Interviewer: We start from a nanobody against a bacterial antibiotic biosynthesis monooxygenase.

Target: MSQIAIIVEFQLEPGKQAQFEKLIRAHAERSLKEEKGCLRFEVLQAIDSDGSLIADCIWLTELYESAEAVKEHEDSPRMPILGEAIGSLVANKRLIKAAII

Starting nanobody: QVQLVESGGGLVQAGGSLRLACIASGRTISDYYVAWFRQAPGKEREFVAAISSYKGYTYYGESVKGRFTISRDNAKNTVYLQMNRLKPEDTAVYFCAAMQEPFFFNFRPSTFDFWGQGTQVTVSS

Structure prediction before any mutation:
Amino acid sequence: MSQIAIIVEFQLEPGKQAQFEKLIRAHAERSLKEEKGCLRFEVLQAIDSDGSLIADCIWLTELYESAEAVKEHEDSPRMPILGEAIGSLVANKRLIKAAII
Amino acid sequence: QVQLVESGGGLVQAGGSLRLACIASGRTISDYYVAWFRQAPGKEREFVAAISSYKGYTYYGESVKGRFTISRDNAKNTVYLQMNRLKPEDTAVYFCAAMQEPFFFNFRPSTFDFWGQGTQVTVSS
Repeated sequence: MSQIAIIVEFQLEPGKQAQFEKLIRAHAERSLKEEKGCLRFEVLQAIDSDGSLIADCIWLTELYESAEAVKEHEDSPRMPILGEAIGSLVANKRLIKAAII
Repeated sequence: QVQLVESGGGLVQAGGSLRLACIASGRTISDYYVAWFRQAPGKEREFVAAISSYKGYTYYGESVKGRFTISRDNAKNTVYLQMNRLKPEDTAVYFCAAMQEPFFFNFRPSTFDFWGQGTQVTVSS
């Protein structure tokens, strides 16, 4: 069974990063604690090539033990609750799903 | 790409029941969060019900909770909406919708990627 990586880039509305971080860190902590198949969930501040912060840009890197673990995560009743809470904070998102080879 | 076709709409008297079907083709319906929305004349599309892709968790709008039931039949590649104790206020075009990537989402129409053409439900007093 291939492990699955999820990488998400969020562009946030101006001034919303602190509020977004609180919600997404809580989500990351609960995913790691409660989902056996969630192996890694990191919340990252985007930086440019010289190390300067890229404002309002947050990345997530997630690792799941299997495709089934991803489905468990996607199905969680917490997901639509989180989605409603962050909806007005996020200007854009891009998601990559990849299998570990 | 998934294609969705609704059926089962019609005219019914208040207090009656209807069962809507959302028949999927091109892709397996259980790979998607599927929702029903409705739109009355002059109003915005309103969330009615949703069913999650994997475990089949169900969600309902407040105005229909207790009266409507969403379900999925994987063998027929179909999601159903059982509507009981219908009221004139339930009169609307009902749309089936599917969400491709259920990450960081809510049940607003803008988060759904694929839509059927709709089926009319009319509830007479």

How does it sit?

Designer: All structures and outcomes here come from computation rather than experiment. Numbering runs sequentially along each chain, without an antibody scheme.

The binder's CDR3 sets F104 into a largely hydrophobic pocket lined by target V8, F10, I24, H27, L60, L82 and I86. Binder F105, F107 and Y59 gather around target P80, and R108 forms a salt bridge with target E84. CDR1 and CDR2 cover an acidic helix: Y33, S52 and S53 hydrogen-bond to target D75, while K55 pairs with target E72.

Interviewer: My colleague expects F103N to bind more poorly than the starting design. Is that so?

Designer: No, it is predicted to bind more strongly, and it becomes the parent sequence. In CDR3, F103 lies against target I6, E74 and L95, its backbone hydrogen-bonded to K93. Asparagine gives up I6, keeps the rest and adds a hydrogen bond to E74. A small amide probably suits that acidic neighbour better than a nonpolar ring.

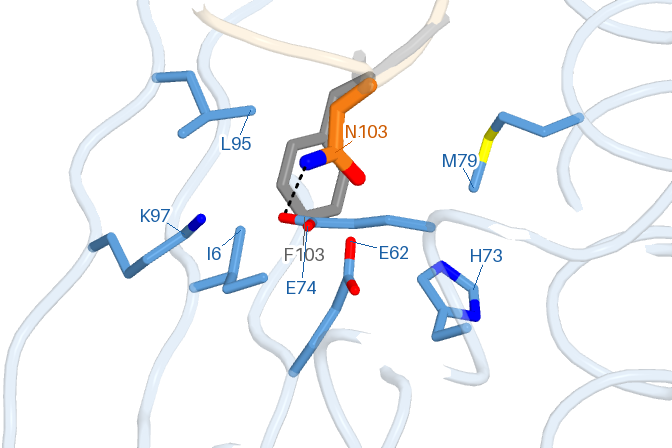
F103N near target I6, E74 and L95, with the old side chain gray, the new one orange and target residues blue. The close-ups each come from a single predicted structure, whose polar contacts are dashed; the text goes by what most predictions agree on, which may be fewer bonds.

Interviewer: Is predicted binding gained or reduced with Y33R?

Designer: Greatly reduced, so Y33 stays. This CDR1 tyrosine rests against target E74 and D75 and hydrogen-bonds to their backbone. Arginine might seem a natural partner for acids, yet the variant has no reliable placement. The ring's shape and hydroxyl may matter more here than opposite charge.

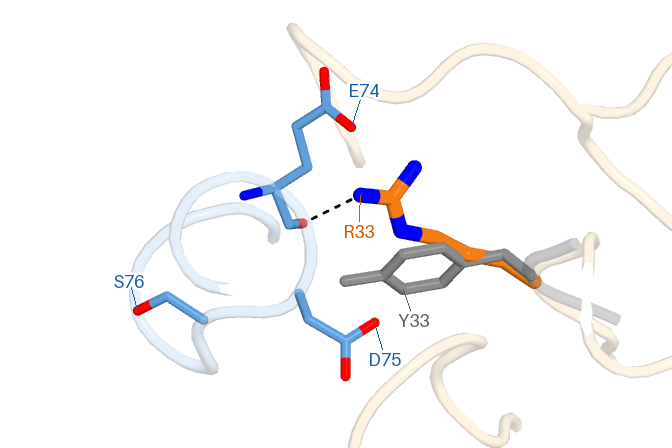
Y33R beside target E74, D75 and S76.

Interviewer: What is the net effect of Y54E, Y59F, F104L and F105H?

Designer: A large predicted loss, with no dependable pose. Binder Y54 lies along target K71, E72 and D75, where glutamate could be repelled by the acids. Y59 loses its hydroxyl near target P80, leucine offers less bulk for the pocket, and histidine brings polarity to target M79 and P80. Their effects cannot be separated.

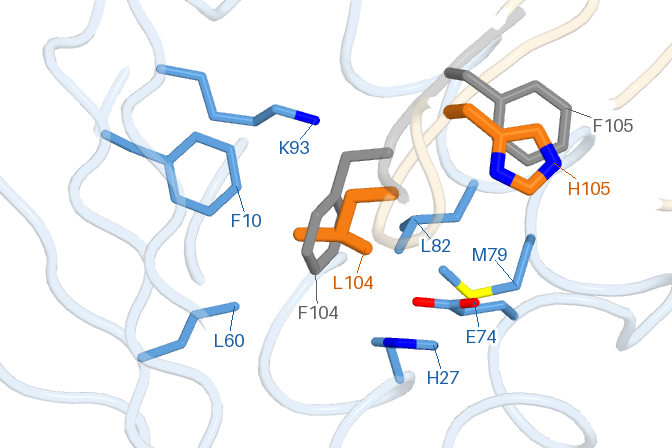
F104L and F105H among target F10, H27, M79 and L82.

Interviewer: Would you expect S52E, Y54F, G56N and Y59R to bind more poorly than the parent sequence?

Designer: Yes, far more poorly, and the binder's position becomes uncertain. In CDR2, S52 hydrogen-bonds to target D75 and G56 just grazes it. Glutamate could repel that acid, and asparagine could crowd the turn. Y54 also loses its hydroxyl, and Y59 its ring against target P80, so no single cause stands out.

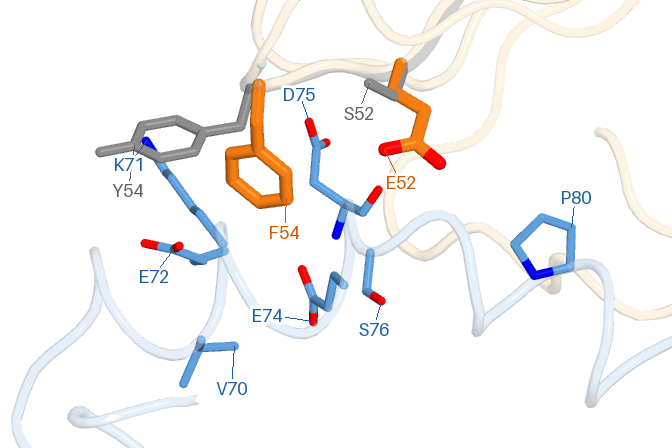
Y54F and S52E laid onto the earlier pose near target K71, E72 and D75.

Interviewer: Do Y59G, N103R, F104L and R108N gain or reduce binding?

Designer: They reduce it sharply in the prediction, which finds no convincing arrangement. Glycine leaves no side chain for target P80, arginine replaces the compact amide at target E74, leucine shrinks the pocket residue, and N108 has no charge to pair with target E84. Any of these could contribute.

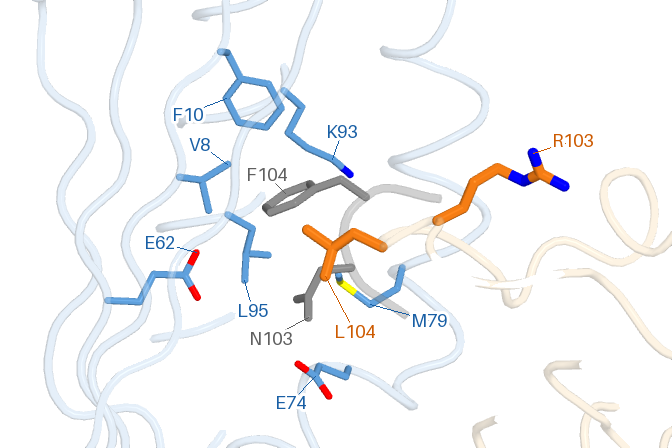
F104L and N103R near target F10, E74 and L95.

Interviewer: What is the net effect of F104D alone?

Designer: A large loss in predicted binding, without a trustworthy pose. The parent's ring sits among target F10, I24, L60, L82 and I86. Aspartate is much smaller, and burying its charge among such residues would be costly. Because this mutation comes alone, it ties the loss to position 104.

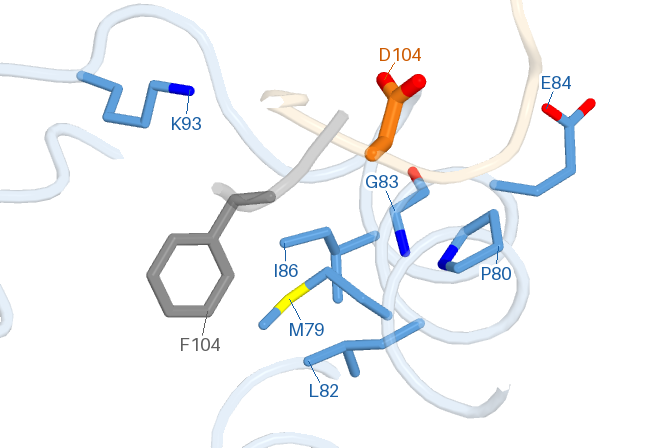
F104D laid onto the earlier pose near target L82, I86 and K93.

Interviewer: My colleague thinks Y32F with N106S weakens binding. Do you agree?

Designer: No, the pair is predicted to bind more strongly, and both join the parent sequence. Position 32 in CDR1 has no consistent target contact with either ring. In CDR3, serine touches target E84 as asparagine does. These contacts don't explain the gain, and neither mutation can be credited separately.

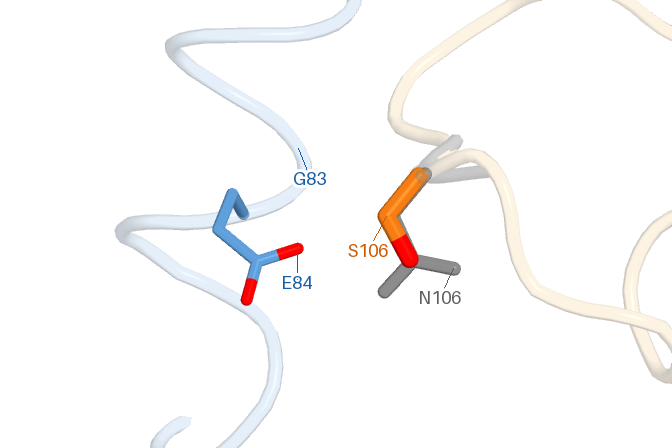
N106S beside target G83 and E84.

Interviewer: Is binding gained or reduced with T28S, Y57R, M99L and E101D?

Designer: Gained, by the prediction, and all four enter the parent sequence. Binder positions 28 and 99 make no lasting target contact before or after. R57 keeps the tyrosine's contact with target P77 but leaves D75. D101 leaves target L95 and remains near the like-charged E74.

Elsewhere, F104 picks up target V8, while Y33 and S53 lose hydrogen bonds to target D75. Better seating in the pocket might outweigh those losses, but the cause is unresolved.

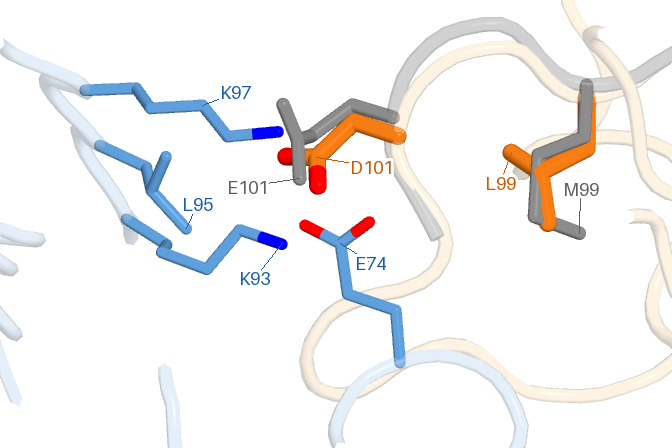
E101D and M99L near target E74, K93 and L95.

Interviewer: What is the net effect of Y33N, S52N, Y54H and N103F?

Designer: A large predicted loss, with the binding arrangement left uncertain. N103F reverses the first step, removing the side chain that hydrogen-bonds to target E74. The others shrink the tyrosines along the acidic helix and enlarge the serine at target D75. Disruption along that helix is a plausible shared explanation.

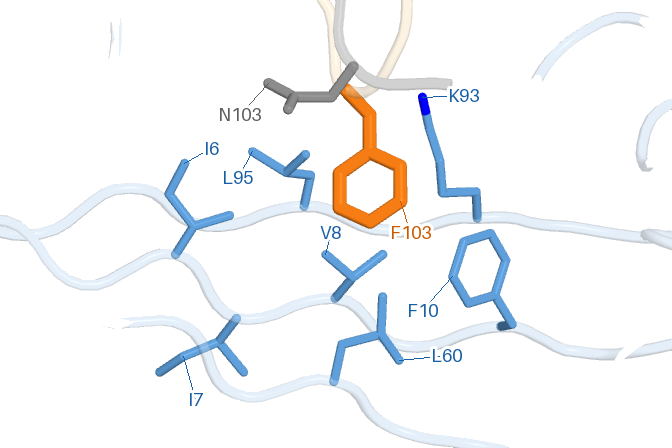
N103F laid onto the earlier pose near target I6, K93 and L95.

Interviewer: Should we expect poorer binding from F104V with F107Y?

Designer: Yes, much poorer, and no pose is well supported. Valine is hydrophobic but probably too short to span the pocket as F104 does. F107Y adds a hydroxyl to the ring against target P80, which looks milder, although this step cannot divide the blame.

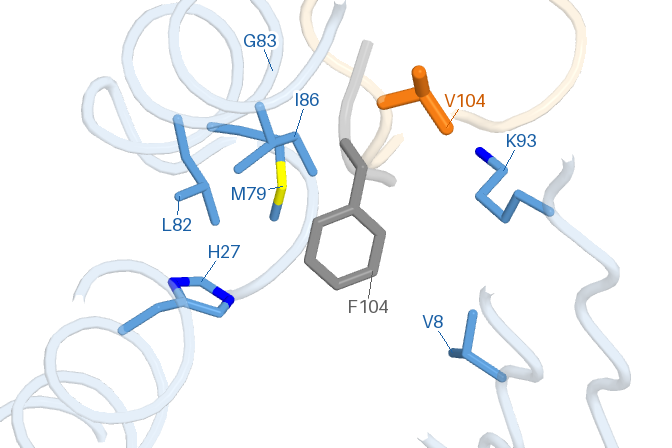
F104V laid onto the earlier pose near target V8, H27, L82 and I86.

Interviewer: Do S53P, R57Y, D101E and R108K bring a gain or a reduction?

Designer: A steep reduction in modelled binding. P53 only brushes target D75, like the serine. Y57 regains D75, and E101 is no longer close to target E74, both seemingly helpful. However, K108 fails to keep arginine's salt bridge with target E84, and binder K55 loses its own with E72. Those losses may dominate. Keeping a positive charge does not guarantee keeping its partner.

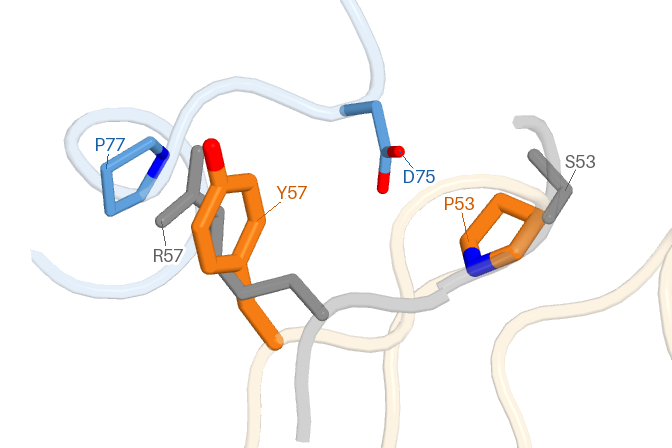
R57Y and S53P near target D75 and P77.

Interviewer: What is the net effect of Y54A, R57T, D101S and F105G?

Designer: A large predicted loss, and the complex cannot be placed reliably. Serine removes a like charge near target E74. But the other mutations trim side chains that cover the target: Y54 along K71, E72 and D75, R57 at P77, and F105 at M79 and P80. Too much contact surface probably disappears.

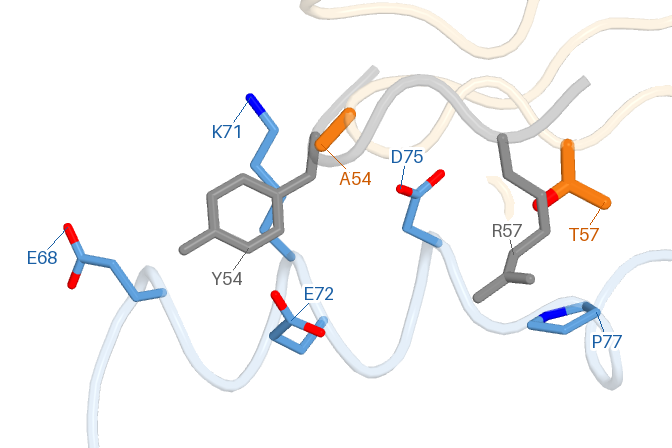
Y54A and R57T near target K71, E72, D75 and P77.

Interviewer: My colleague suspects P102L binds more poorly than the parent sequence. What is your view?

Designer: The prediction agrees, by a wide margin. Leucine still touches target E74, as proline does. But neighbouring binder N103 loses its contact and hydrogen bond with E74, along with its backbone bond to target K93. Proline's restricted backbone probably holds CDR3 in the shape those interactions need.

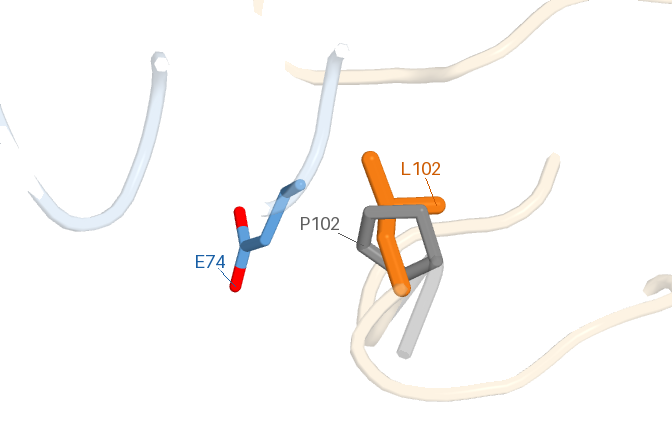
P102L beside target E74.

Interviewer: Is binding gained or reduced with S53Y, R57Y, F104I and F105S?

Designer: The predicted binding is greatly reduced, despite new contacts. Y53 reaches target K71 and hydrogen-bonds to E74 and D75, and Y57 regains D75. Binder Y54 bonds to target E68, and S106 meets G83. Meanwhile, I104 touches only target I86 and K93, leaving most of the pocket, and S105 merely skims M79 and P80. Additions along the helix apparently cannot make up for the lost hydrophobic contact.

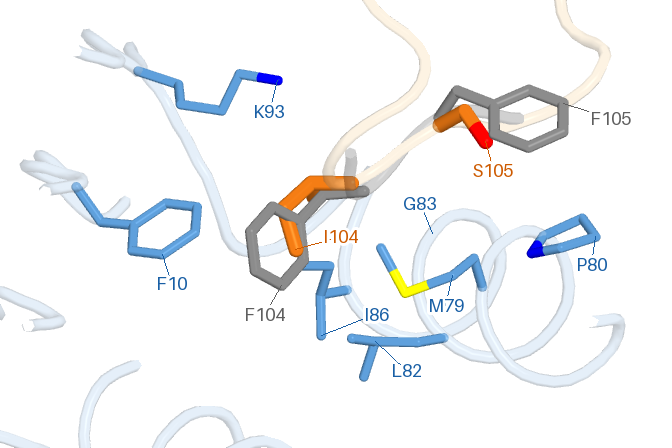
F104I and F105S near target F10, M79, P80 and I86.

Interviewer: What is the net effect of Y33E, K55T, Y59A and P102R?

Designer: A large loss is predicted, with no credible pose. E33 puts an acid where tyrosine meets target E74, T55 cannot form the salt bridge to target E72, and A59 removes a ring from target P80. R102 replaces the proline that seems to shape CDR3. Each is a plausible liability.

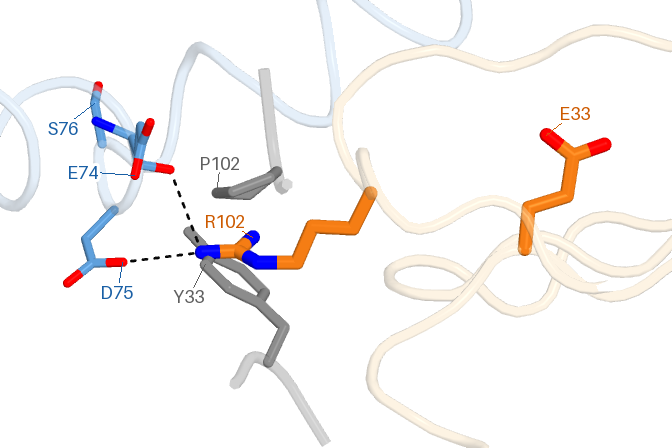
P102R and Y33E near target E74, D75 and S76.

Interviewer: Is my colleague right to expect weaker binding from S53N, D101M, F105V and F107I?

Designer: Yes, far weaker in the model, and the placement is doubtful. S53 has little contact with target D75 to lose, and methionine removes a charge near target E74. Valine and isoleucine replace the rings around target M79 and P80. Branched side chains may cover that patch less well, though this step doesn't isolate them.

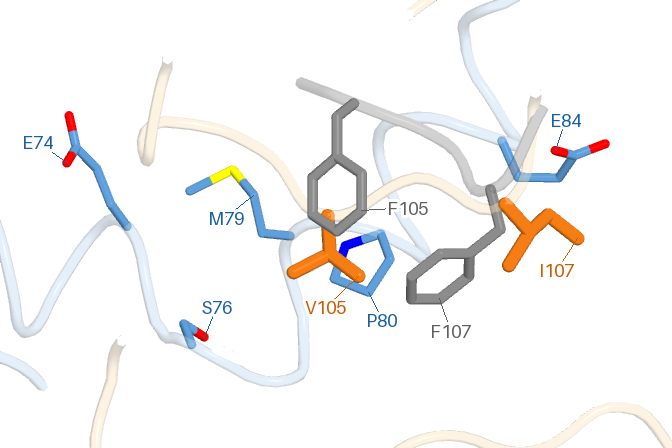
F105V and F107I laid onto the earlier pose near target M79, P80 and E84.

Interviewer: Do S52D, G56S, F104L and R108H gain or reduce binding?

Designer: They greatly reduce predicted binding and leave no settled pose. D52 brings a like charge to target D75, and S56 adds bulk nearby. Leucine again replaces the pocket ring, while histidine, shorter and mostly neutral, is a poor substitute for arginine opposite target E84. The parent sequence stays.

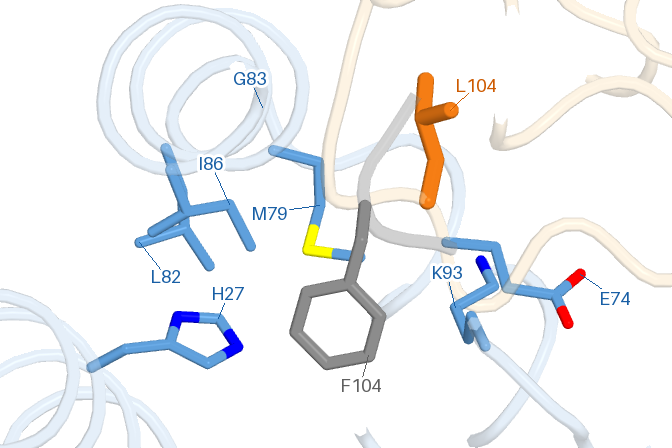
F104L among target H27, L82, I86 and K93.

Interviewer: Which design comes out best overall?

Designer: The one carrying T28S, Y32F, Y57R, M99L, E101D, F103N and N106S. It has a confidently modelled interface and is predicted to bind far better than the start.

Final nanobody: QVQLVESGGGLVQAGGSLRLACIASGRSISDFYVAWFRQAPGKEREFVAAISSYKGRTYYGESVKGRFTISRDNAKNTVYLQMNRLKPEDTAVYFCAALQDPNFFSFRPSTFDFWGQGTQVTVSS

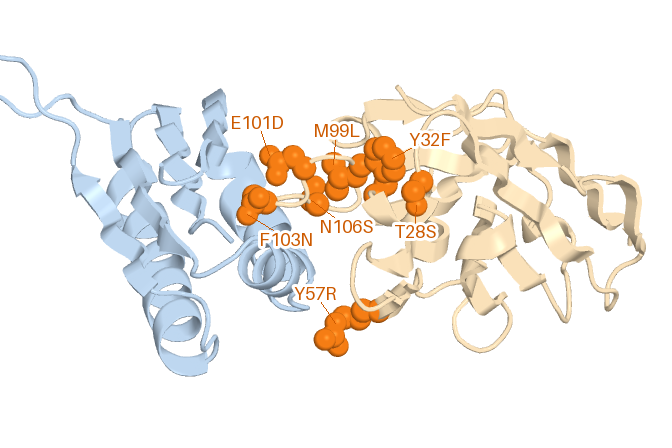
The whole final complex, with the target pale blue, the binder pale orange and side chains that differ from the start as orange spheres.

Interviewer: What does this target want from a binder?

Designer: The predictions favor phenylalanine at binder position 104, filling the hydrophobic pocket. Beside it, they favor proline at 102 and a small amide at 103 to hydrogen-bond with target E74, with tyrosine at 33 meeting that residue's backbone. Each of these positions has support from a single mutation.

With less certainty, since the evidence comes from combined mutations, they favor rings at binder positions 59, 105 and 107 around target P80, tyrosine at 54 along the helix, and serine at 52 for target D75. They also favor keeping binder K55 and R108 paired with target E72 and E84.

They argue against shrinking or charging the pocket residue, replacing the proline, adding acids opposite the acidic helix, or trading hydrophobic contact for extra hydrogen bonds at the edge.